Fitting an antibody to a RidA family protein

The target, a RidA family protein from the Burkholderia cepacia complex: MGYARGKRVGNHVFIAGCVASDGSAEVIGSNAYDQTRFIIDKIERYLNELGAELDDVVSTTTHLTGFDHFDGYCRAFSERFGEIRPVNTTVAVASLVDPGHFVEITAIAIVDD

The starting antibody Fv, with its heavy and light chains: VH: EVKLEESGGGLVQPGGSMKLSCAASGFPSPDTSFDWVRQSPEKGLEWVAEINNFMFYKAIHYAESVKGRFTVSRDDSKSSVYLQMNSLRAEDTGIYYCSGHFPKYWGQGTLVTVSA VL: QVVLTQSPGIMSASPGEKVTITCSASSSVLYMYWFQQKPGTSPKLWIYSTSKLASGVPARFRGSGSGTSYSLTISRMEAEDAATYYCQQRSESSWTFGGGTKLEIK

Predicted complex (target, then binder):
Amino acid sequence: MGYARGKRVGNHVFIAGCVASDGSAEVIGSNAYDQTRFIIDKIERYLNELGAELDDVVSTTTHLTGFDHFDGYCRAFSERFGEIRPVNTTVAVASLVDPGHFVEITAIAIVDD
Amino acid sequence: EVKLEESGGGLVQPGGSMKLSCAASGFPSPDTSFDWVRQSPEKGLEWVAEINNFMFYKAIHYAESVKGRFTVSRDDSKSSVYLQMNSLRAEDTGIYYCSGHFPKYWGQGTLVTVSA
Amino acid sequence: QVVLTQSPGIMSASPGEKVTITCSASSSVLYMYWFQQKPGTSPKLWIYSTSKLASGVPARFRGSGSGTSYSLTISRMEAEDAATYYCQQRSESSWTFGGGTKLEIK
Repeated sequence: MGYARGKRVGNHVFIAGCVASDGSAEVIGSNAYDQTRFIIDKIERYLNELGAELDDVVSTTTHLTGFDHFDGYCRAFSERFGEIRPVNTTVAVASLVDPGHFVEITAIAIVDD
Repeated sequence: EVKLEESGGGLVQPGGSMKLSCAASGFPSPDTSFDWVRQSPEKGLEWVAEINNFMFYKAIHYAESVKGRFTVSRDDSKSSVYLQMNSLRAEDTGIYYCSGHFPKYWGQGTLVTVSA
Repeated sequence: QVVLTQSPGIMSASPGEKVTITCSASSSVLYMYWFQQKPGTSPKLWIYSTSKLASGVPARFRGSGSGTSYSLTISRMEAEDAATYYCQQRSESSWTFGGGTKLEIK
């Protein structure tokens, strides 16, 4: 695959869609609440590697595998982003690559140093 | 600056009802998650309820110990969060805290005592 | 539901001592959170996501652990650290707290 997990162009930082995986075949978290918490920590780590912080996130897009996952996703999202308040699009999609993944999040951050 | 101020606590008999209020200023109210947490010497800290409006979806959750007896609500035009408590029991006694962006911001708490 | 057991319930430490407070979960959890509470005040988030310090928390604090075993450590006790510390877990169906550890200064 020819894509980067994160890319910085000037003060703009782009994080590719993250799912709850640590690089193993295993899905981290058995529900959308746990998966979303792991995903946001993963996004934060990639941002930090590129000189950005979670507070710099201005936009997120979320793919769910069904709206029965929305409640758990919403709770976890609000815990970390409730004060940051990025713009957001949340949609349900037919599937993600592994059926055990319920949530995928991509993010865009802008650093104003 | 955010501020949370609880009110409405007091003494109530078992089986009685009470409504708590939380004045929540400085929050972007429609999108802010609010929680109720209580504390007692016997049971320590207990999460009670959550209310979050996320666009067209209302996320309301209750601890199992209060389901069917407590109702959380909000009035964004008044920047207020409420906890209606019915069928009160002695084990509901405690200091009730309102929290915004839980667990980041907390009020000072209001005491509820359920005693004969 | 996940039951959290903190140990010890009460302890004293002299200035400069290393302090360790433990939190044991009845089943595996993804993250542990810690709160500090001083008398007459509401709890404050102290450590989140197991090991991340909340804003304003001194660097002498550390959180660690995984699965069912978690700890809060103070590398060098200071008088201002005297407080009650609570652990918390969050699962989809319940958010539960430990019983607390009261930390006193000698």

The site is mostly helical and rich in charged residues. Target residues Y33 to E44 face the light chain, while the stretch from F70 to E83 mainly faces the heavy chain. Every structure and binding effect here is computed, and none is measured. Numbering is sequential along each chain. Each mutant is built on the running best, initially the starting antibody, and its mutations carry forward only if it beats that design.

1. With light L30I and R90S, is predicted binding stronger or weaker? Weaker. Light I30 rests on target D34 just as leucine does. In CDR-L3, however, serine keeps only the contact with target Y33, giving up the arginine's salt bridge to target E79 and a backbone hydrogen bond with target R37. Losing that long, charged side chain is the likelier cause.

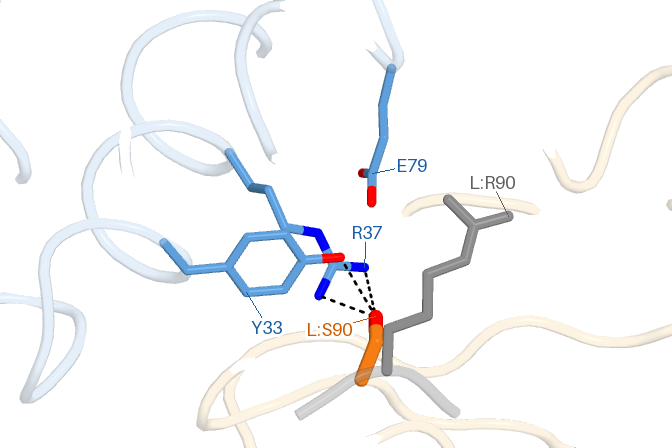
Light R90S beside target Y33, R37 and E79, with the old side chain gray, the new one orange and target residues blue. Only one of the repeated predictions is pictured each time, with dashes for its possible hydrogen bonds; a bond that most other predictions lack is treated as absent in the text.

2. Would light Y48R with S91R be expected to mature affinity? No, predicted affinity erodes. Both original residues only graze the target, and both arginines gain salt bridges, framework R48 to target E44 and R91 to target D34. But light R48 also sits near the positive target R80, and light K52 loses its bridge to target D41. Those costs may outweigh the new pairs.

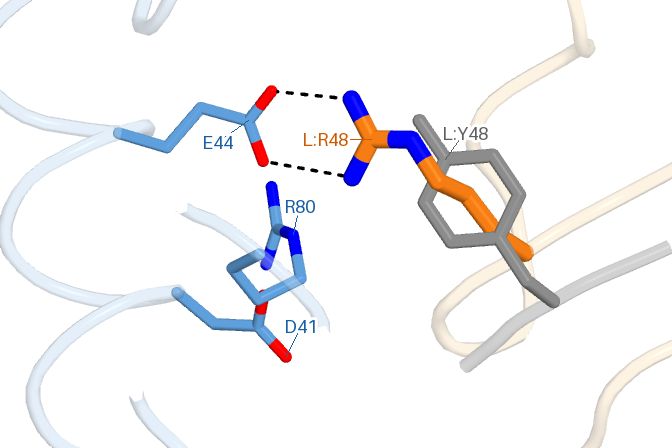
Light Y48R with target D41, E44 and R80.

3. Are light Y48S and S91E harmful or helpful? Very harmful, the prediction suggests. Light S48 falls out of contact, and light E91 puts a negative charge beside target D34. Heavy E50 also ends up near target E79, and light K52 again loses target D41. Repulsion between acids plausibly adds to the damage.

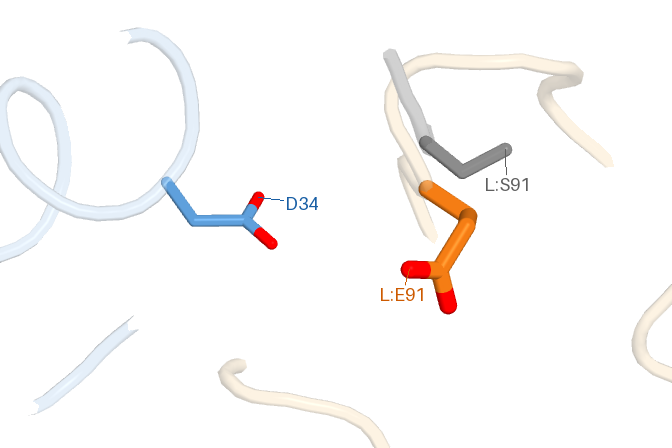
Light S91E near target D34.

4. How do heavy K104L and Y105M compare with the running best? The mutant is predicted to underperform it by far. In CDR-H3, the lysine forms a salt bridge with target E83 and the tyrosine hydrogen-bonds to it. Neither hydrophobic replacement holds any contact, and heavy H101 lets go as well. The acid appears to need polar partners.

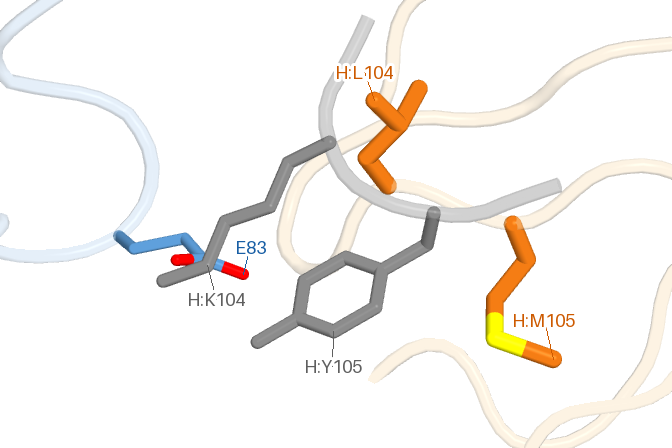
Heavy K104L and Y105M with target E83.

5. Do light Y31H and S49K make modelled binding stronger or weaker? Much weaker. In CDR-L1, histidine keeps the hydrogen bond to target D41 but no longer lies against target R37. In CDR-L2, lysine replaces a serine that hardly touches the target, bridging to target D41 and E44 while pressing on the like-charged R80. Either the lost packing or the repulsion could be responsible.

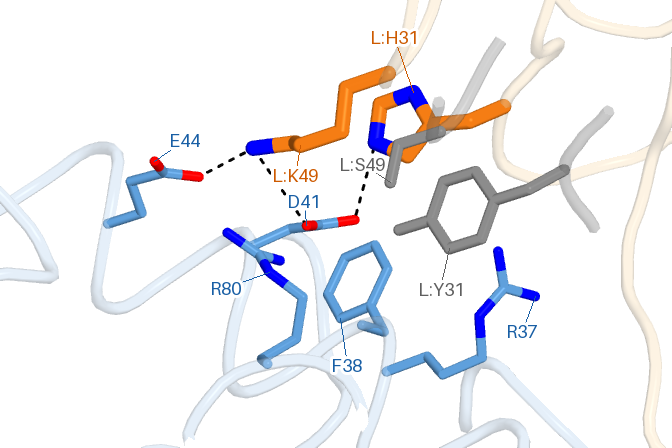
Light S49K and Y31H with target R37, F38, D41, E44 and R80.

6. Would heavy F54Y with K58T count as affinity-maturing? Yes, predicted affinity rises, and this becomes the running best. In CDR-H2, the ring at 54 still packs against target F70 and C74, though no longer F77. Its new hydroxyl allows hydrogen bonds to target D71 and the backbone of R75, while heavy Y57 gives up its own bond to D71. Heavy 58 makes no lasting contact either way, so the tyrosine is the likelier contributor, though it is not tested alone.

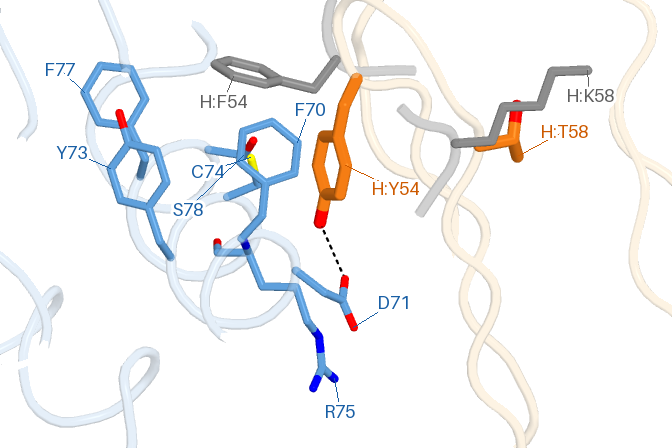
Heavy F54Y and K58T with target F70, D71, Y73, C74, R75, F77 and S78.

7. Do heavy Y54I and light E92T help or harm? They appear to harm predicted binding badly. Isoleucine still touches target F70 and C74 but cannot make the tyrosine's hydrogen bonds. Light T92 keeps a backbone bond with target R75 but loses the glutamate's packing on target N31 and Y33. Both losses may matter.

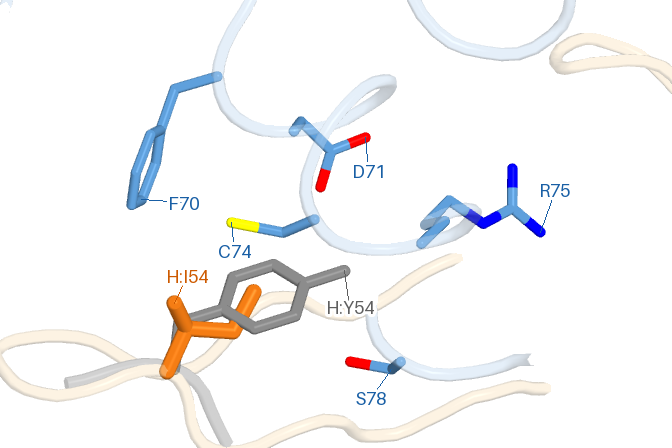
Heavy Y54I with target F70, D71, C74, R75 and S78.

8. Where do heavy Y57F and light Y31S stand against the running best? The mutant probably underperforms it. Heavy F57 packs against target F70 just as tyrosine does. Light S31 trades packing on target R37 and a hydrogen bond to target D41 for a bond to R37. Light Y33 also loses its bond to R37, and light K52 its bridge to D41, so the small serine seems to unsettle its neighbors.

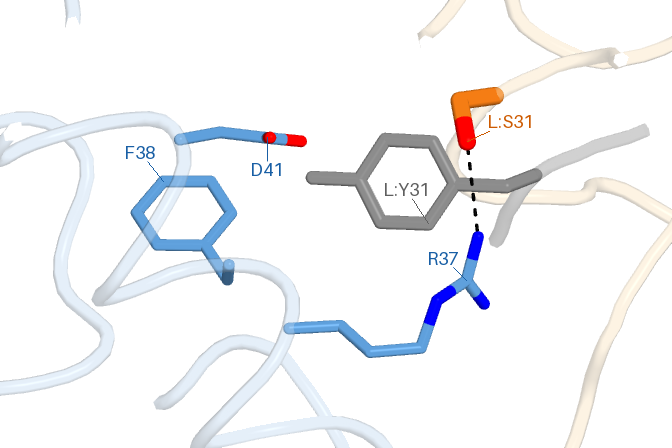
Light Y31S with target R37, F38 and D41.

9. Is computed binding stronger or weaker with heavy Y54I and light Y33S? Weaker. Isoleucine again forfeits the hydrogen bonds to target D71 and R75. Light S33 is apparently too short to reach target R37, which the tyrosine hydrogen-bonds to. Each mutation removes a tyrosine's polar contacts, and their effects cannot be separated.

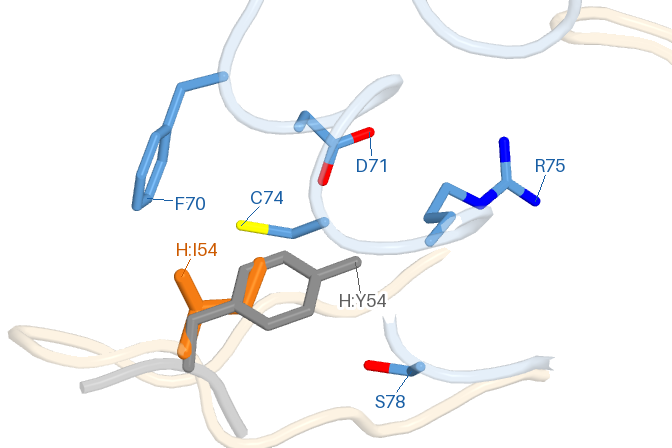
Heavy Y54I among target F70, D71, C74, R75 and S78.

10. Should heavy P28W with light Y31H mature affinity? No, predicted affinity erodes sharply. In CDR-H1, proline only brushes target R85, and tryptophan finds no stable contact. Light H31 again bonds to target D41 without packing on target R37. Every replacement of light Y31 loses that packing and appears in a poorer mutant, which suggests that the large ring matters.

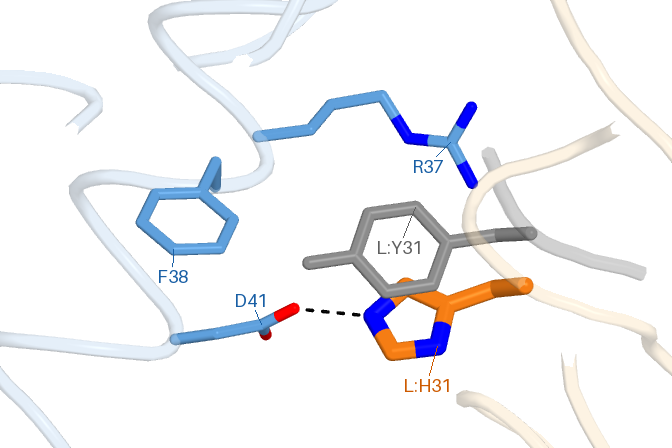
Light Y31H with target R37, F38 and D41.

11. Are heavy Y57F and light W95S harmful or helpful? Helpful, according to the prediction, and this is the new running best. Heavy F57 now packs against target D71 as well as F70. Light S95 gives up the tryptophan's contact with target R75, while heavy Y54 gains one, and light Y31 reaches target F38. Removing bulk may let the interface settle, but the contacts do not show which mutation helps. Y57F also appears in mutant 8, where the loss now looks more like the work of light Y31S.

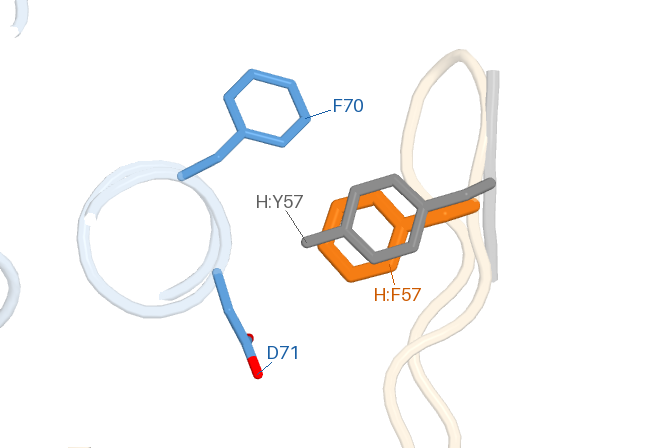
Heavy Y57F with target F70 and D71.

12. How does the mutant with heavy H101F and light S49G measure up? It probably matches the running best, so neither mutation is kept. Phenylalanine packs on target E83 as histidine does and adds target G82. Glycine loses only a faint touch on target R80. Such small changes fit a flat result.

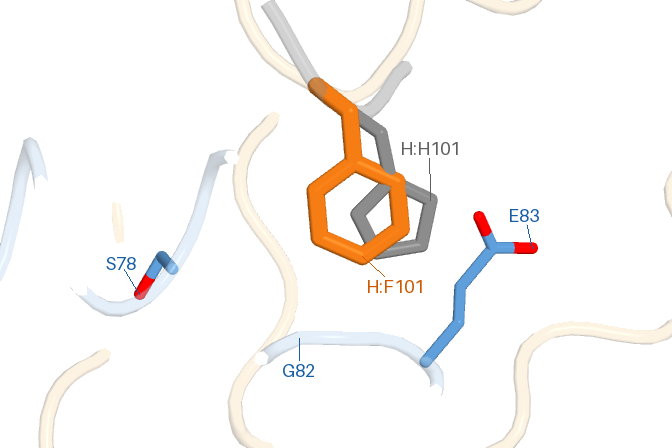
Heavy H101F with target S78, G82 and E83.

13. With heavy Y54V and light R90Q, is expected binding stronger or weaker? Far weaker. Valine touches target F70 and C74 but loses the tyrosine's packing and backbone hydrogen bond at target R75. Glutamine keeps the arginine's contacts with target Y33 and R37, yet offers target E79 a neutral hydrogen bond in place of a salt bridge. As in mutant 1, the charge may matter, though the valine shares suspicion.

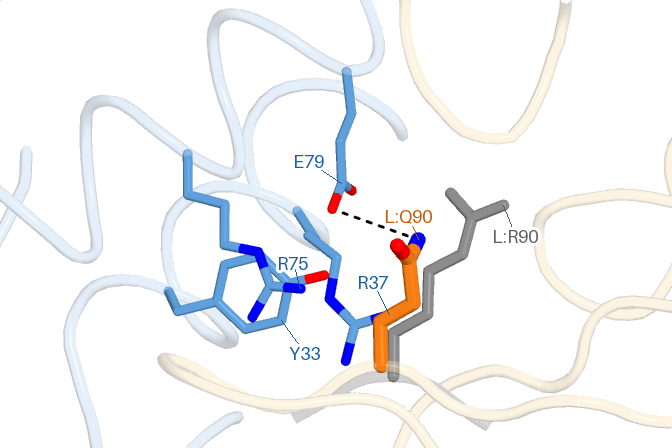
Light R90Q with target Y33, R37, R75 and E79.

14. Would heavy F57V with light E92D be affinity-maturing? No, computed affinity declines. Light D92 keeps the glutamate's contacts with target N31 and Y33. Heavy V57 loses the ring's contacts with target F70 and D71, so its shorter reach is the more likely explanation.

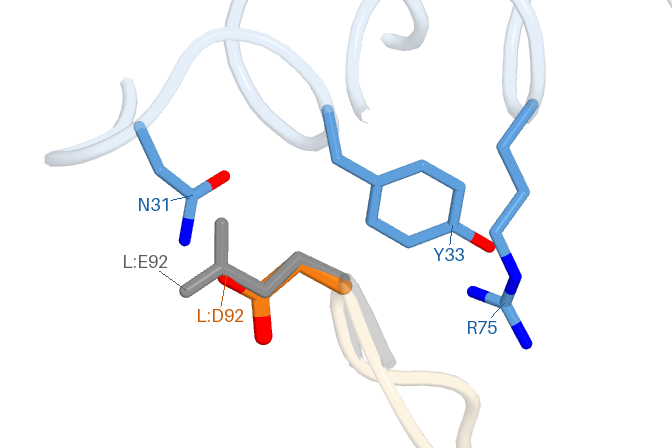
Light E92D with target N31, Y33 and R75.

15. Do light L30F and S91N harm or help? They are predicted to do considerable harm. Phenylalanine extends the leucine's contact with target D34 to I28, G29 and F38, and asparagine keeps the serine's backbone bond with target R75. Elsewhere, light Y31 loses target F38, heavy H61 its hydrogen bond to target D71, and heavy S29 its contact with target R85. The added bulk may shift the antibody, but the contacts do not clearly explain so large a drop.

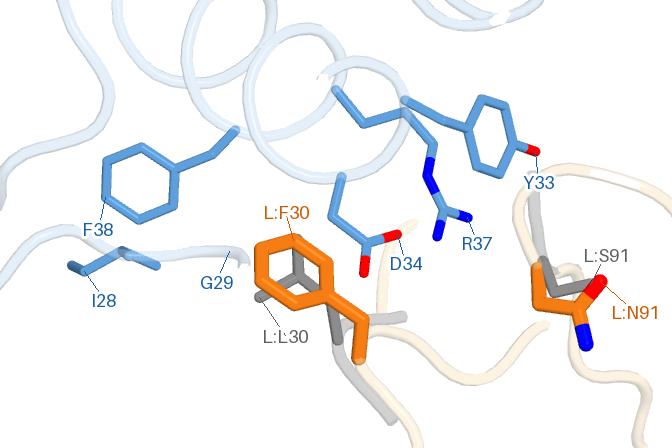
Light L30F and S91N with target I28, G29, Y33, D34, R37 and F38.

The best design overall is mutant 11, which carries heavy F54Y, Y57F and K58T with light W95S. It is predicted to bind far better than the starting antibody, and its interface is modelled with confidence.

Its sequence: VH: EVKLEESGGGLVQPGGSMKLSCAASGFPSPDTSFDWVRQSPEKGLEWVAEINNYMFFTAIHYAESVKGRFTVSRDDSKSSVYLQMNSLRAEDTGIYYCSGHFPKYWGQGTLVTVSA VL: QVVLTQSPGIMSASPGEKVTITCSASSSVLYMYWFQQKPGTSPKLWIYSTSKLASGVPARFRGSGSGTSYSLTISRMEAEDAATYYCQQRSESSSTFGGGTKLEIK

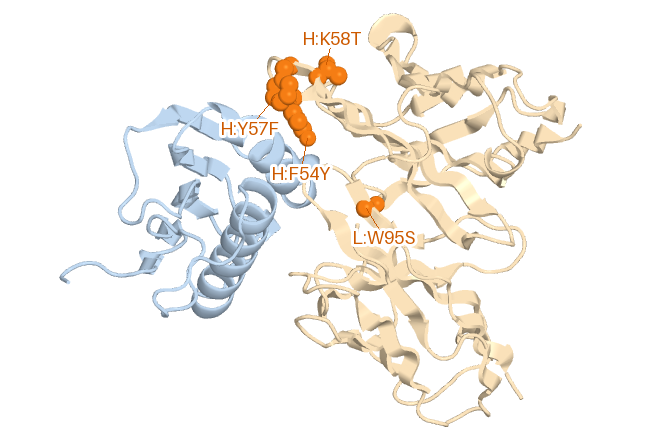
The final complex, with the target pale blue, the antibody pale orange and side chains that differ from the start as orange spheres.

What does this target want from a binder? Along target F70 to R75, the predictions favor two aromatic rings: a tyrosine at heavy 54 that can hydrogen-bond to the R75 backbone, and a phenylalanine at heavy 57. They favor positive partners for the target's acids, with light R90 at E79, light K52 at D41 and E44, and heavy K104, supported by Y105, at E83. Around target R37, they favor tyrosines at light 31 and 33. Serine suffices at light 91 and 95, and heavy 101 seems to accept histidine or phenylalanine.

The predictions disfavor small aliphatic residues at heavy 54 or 57, hydrophobic replacements for the polar partners of target E83, an acid beside target D34, and additional positive charge near target R80. Because the mutations come in pairs, these preferences are inferences, and an extra salt bridge or a larger side chain is no guarantee of better predicted binding.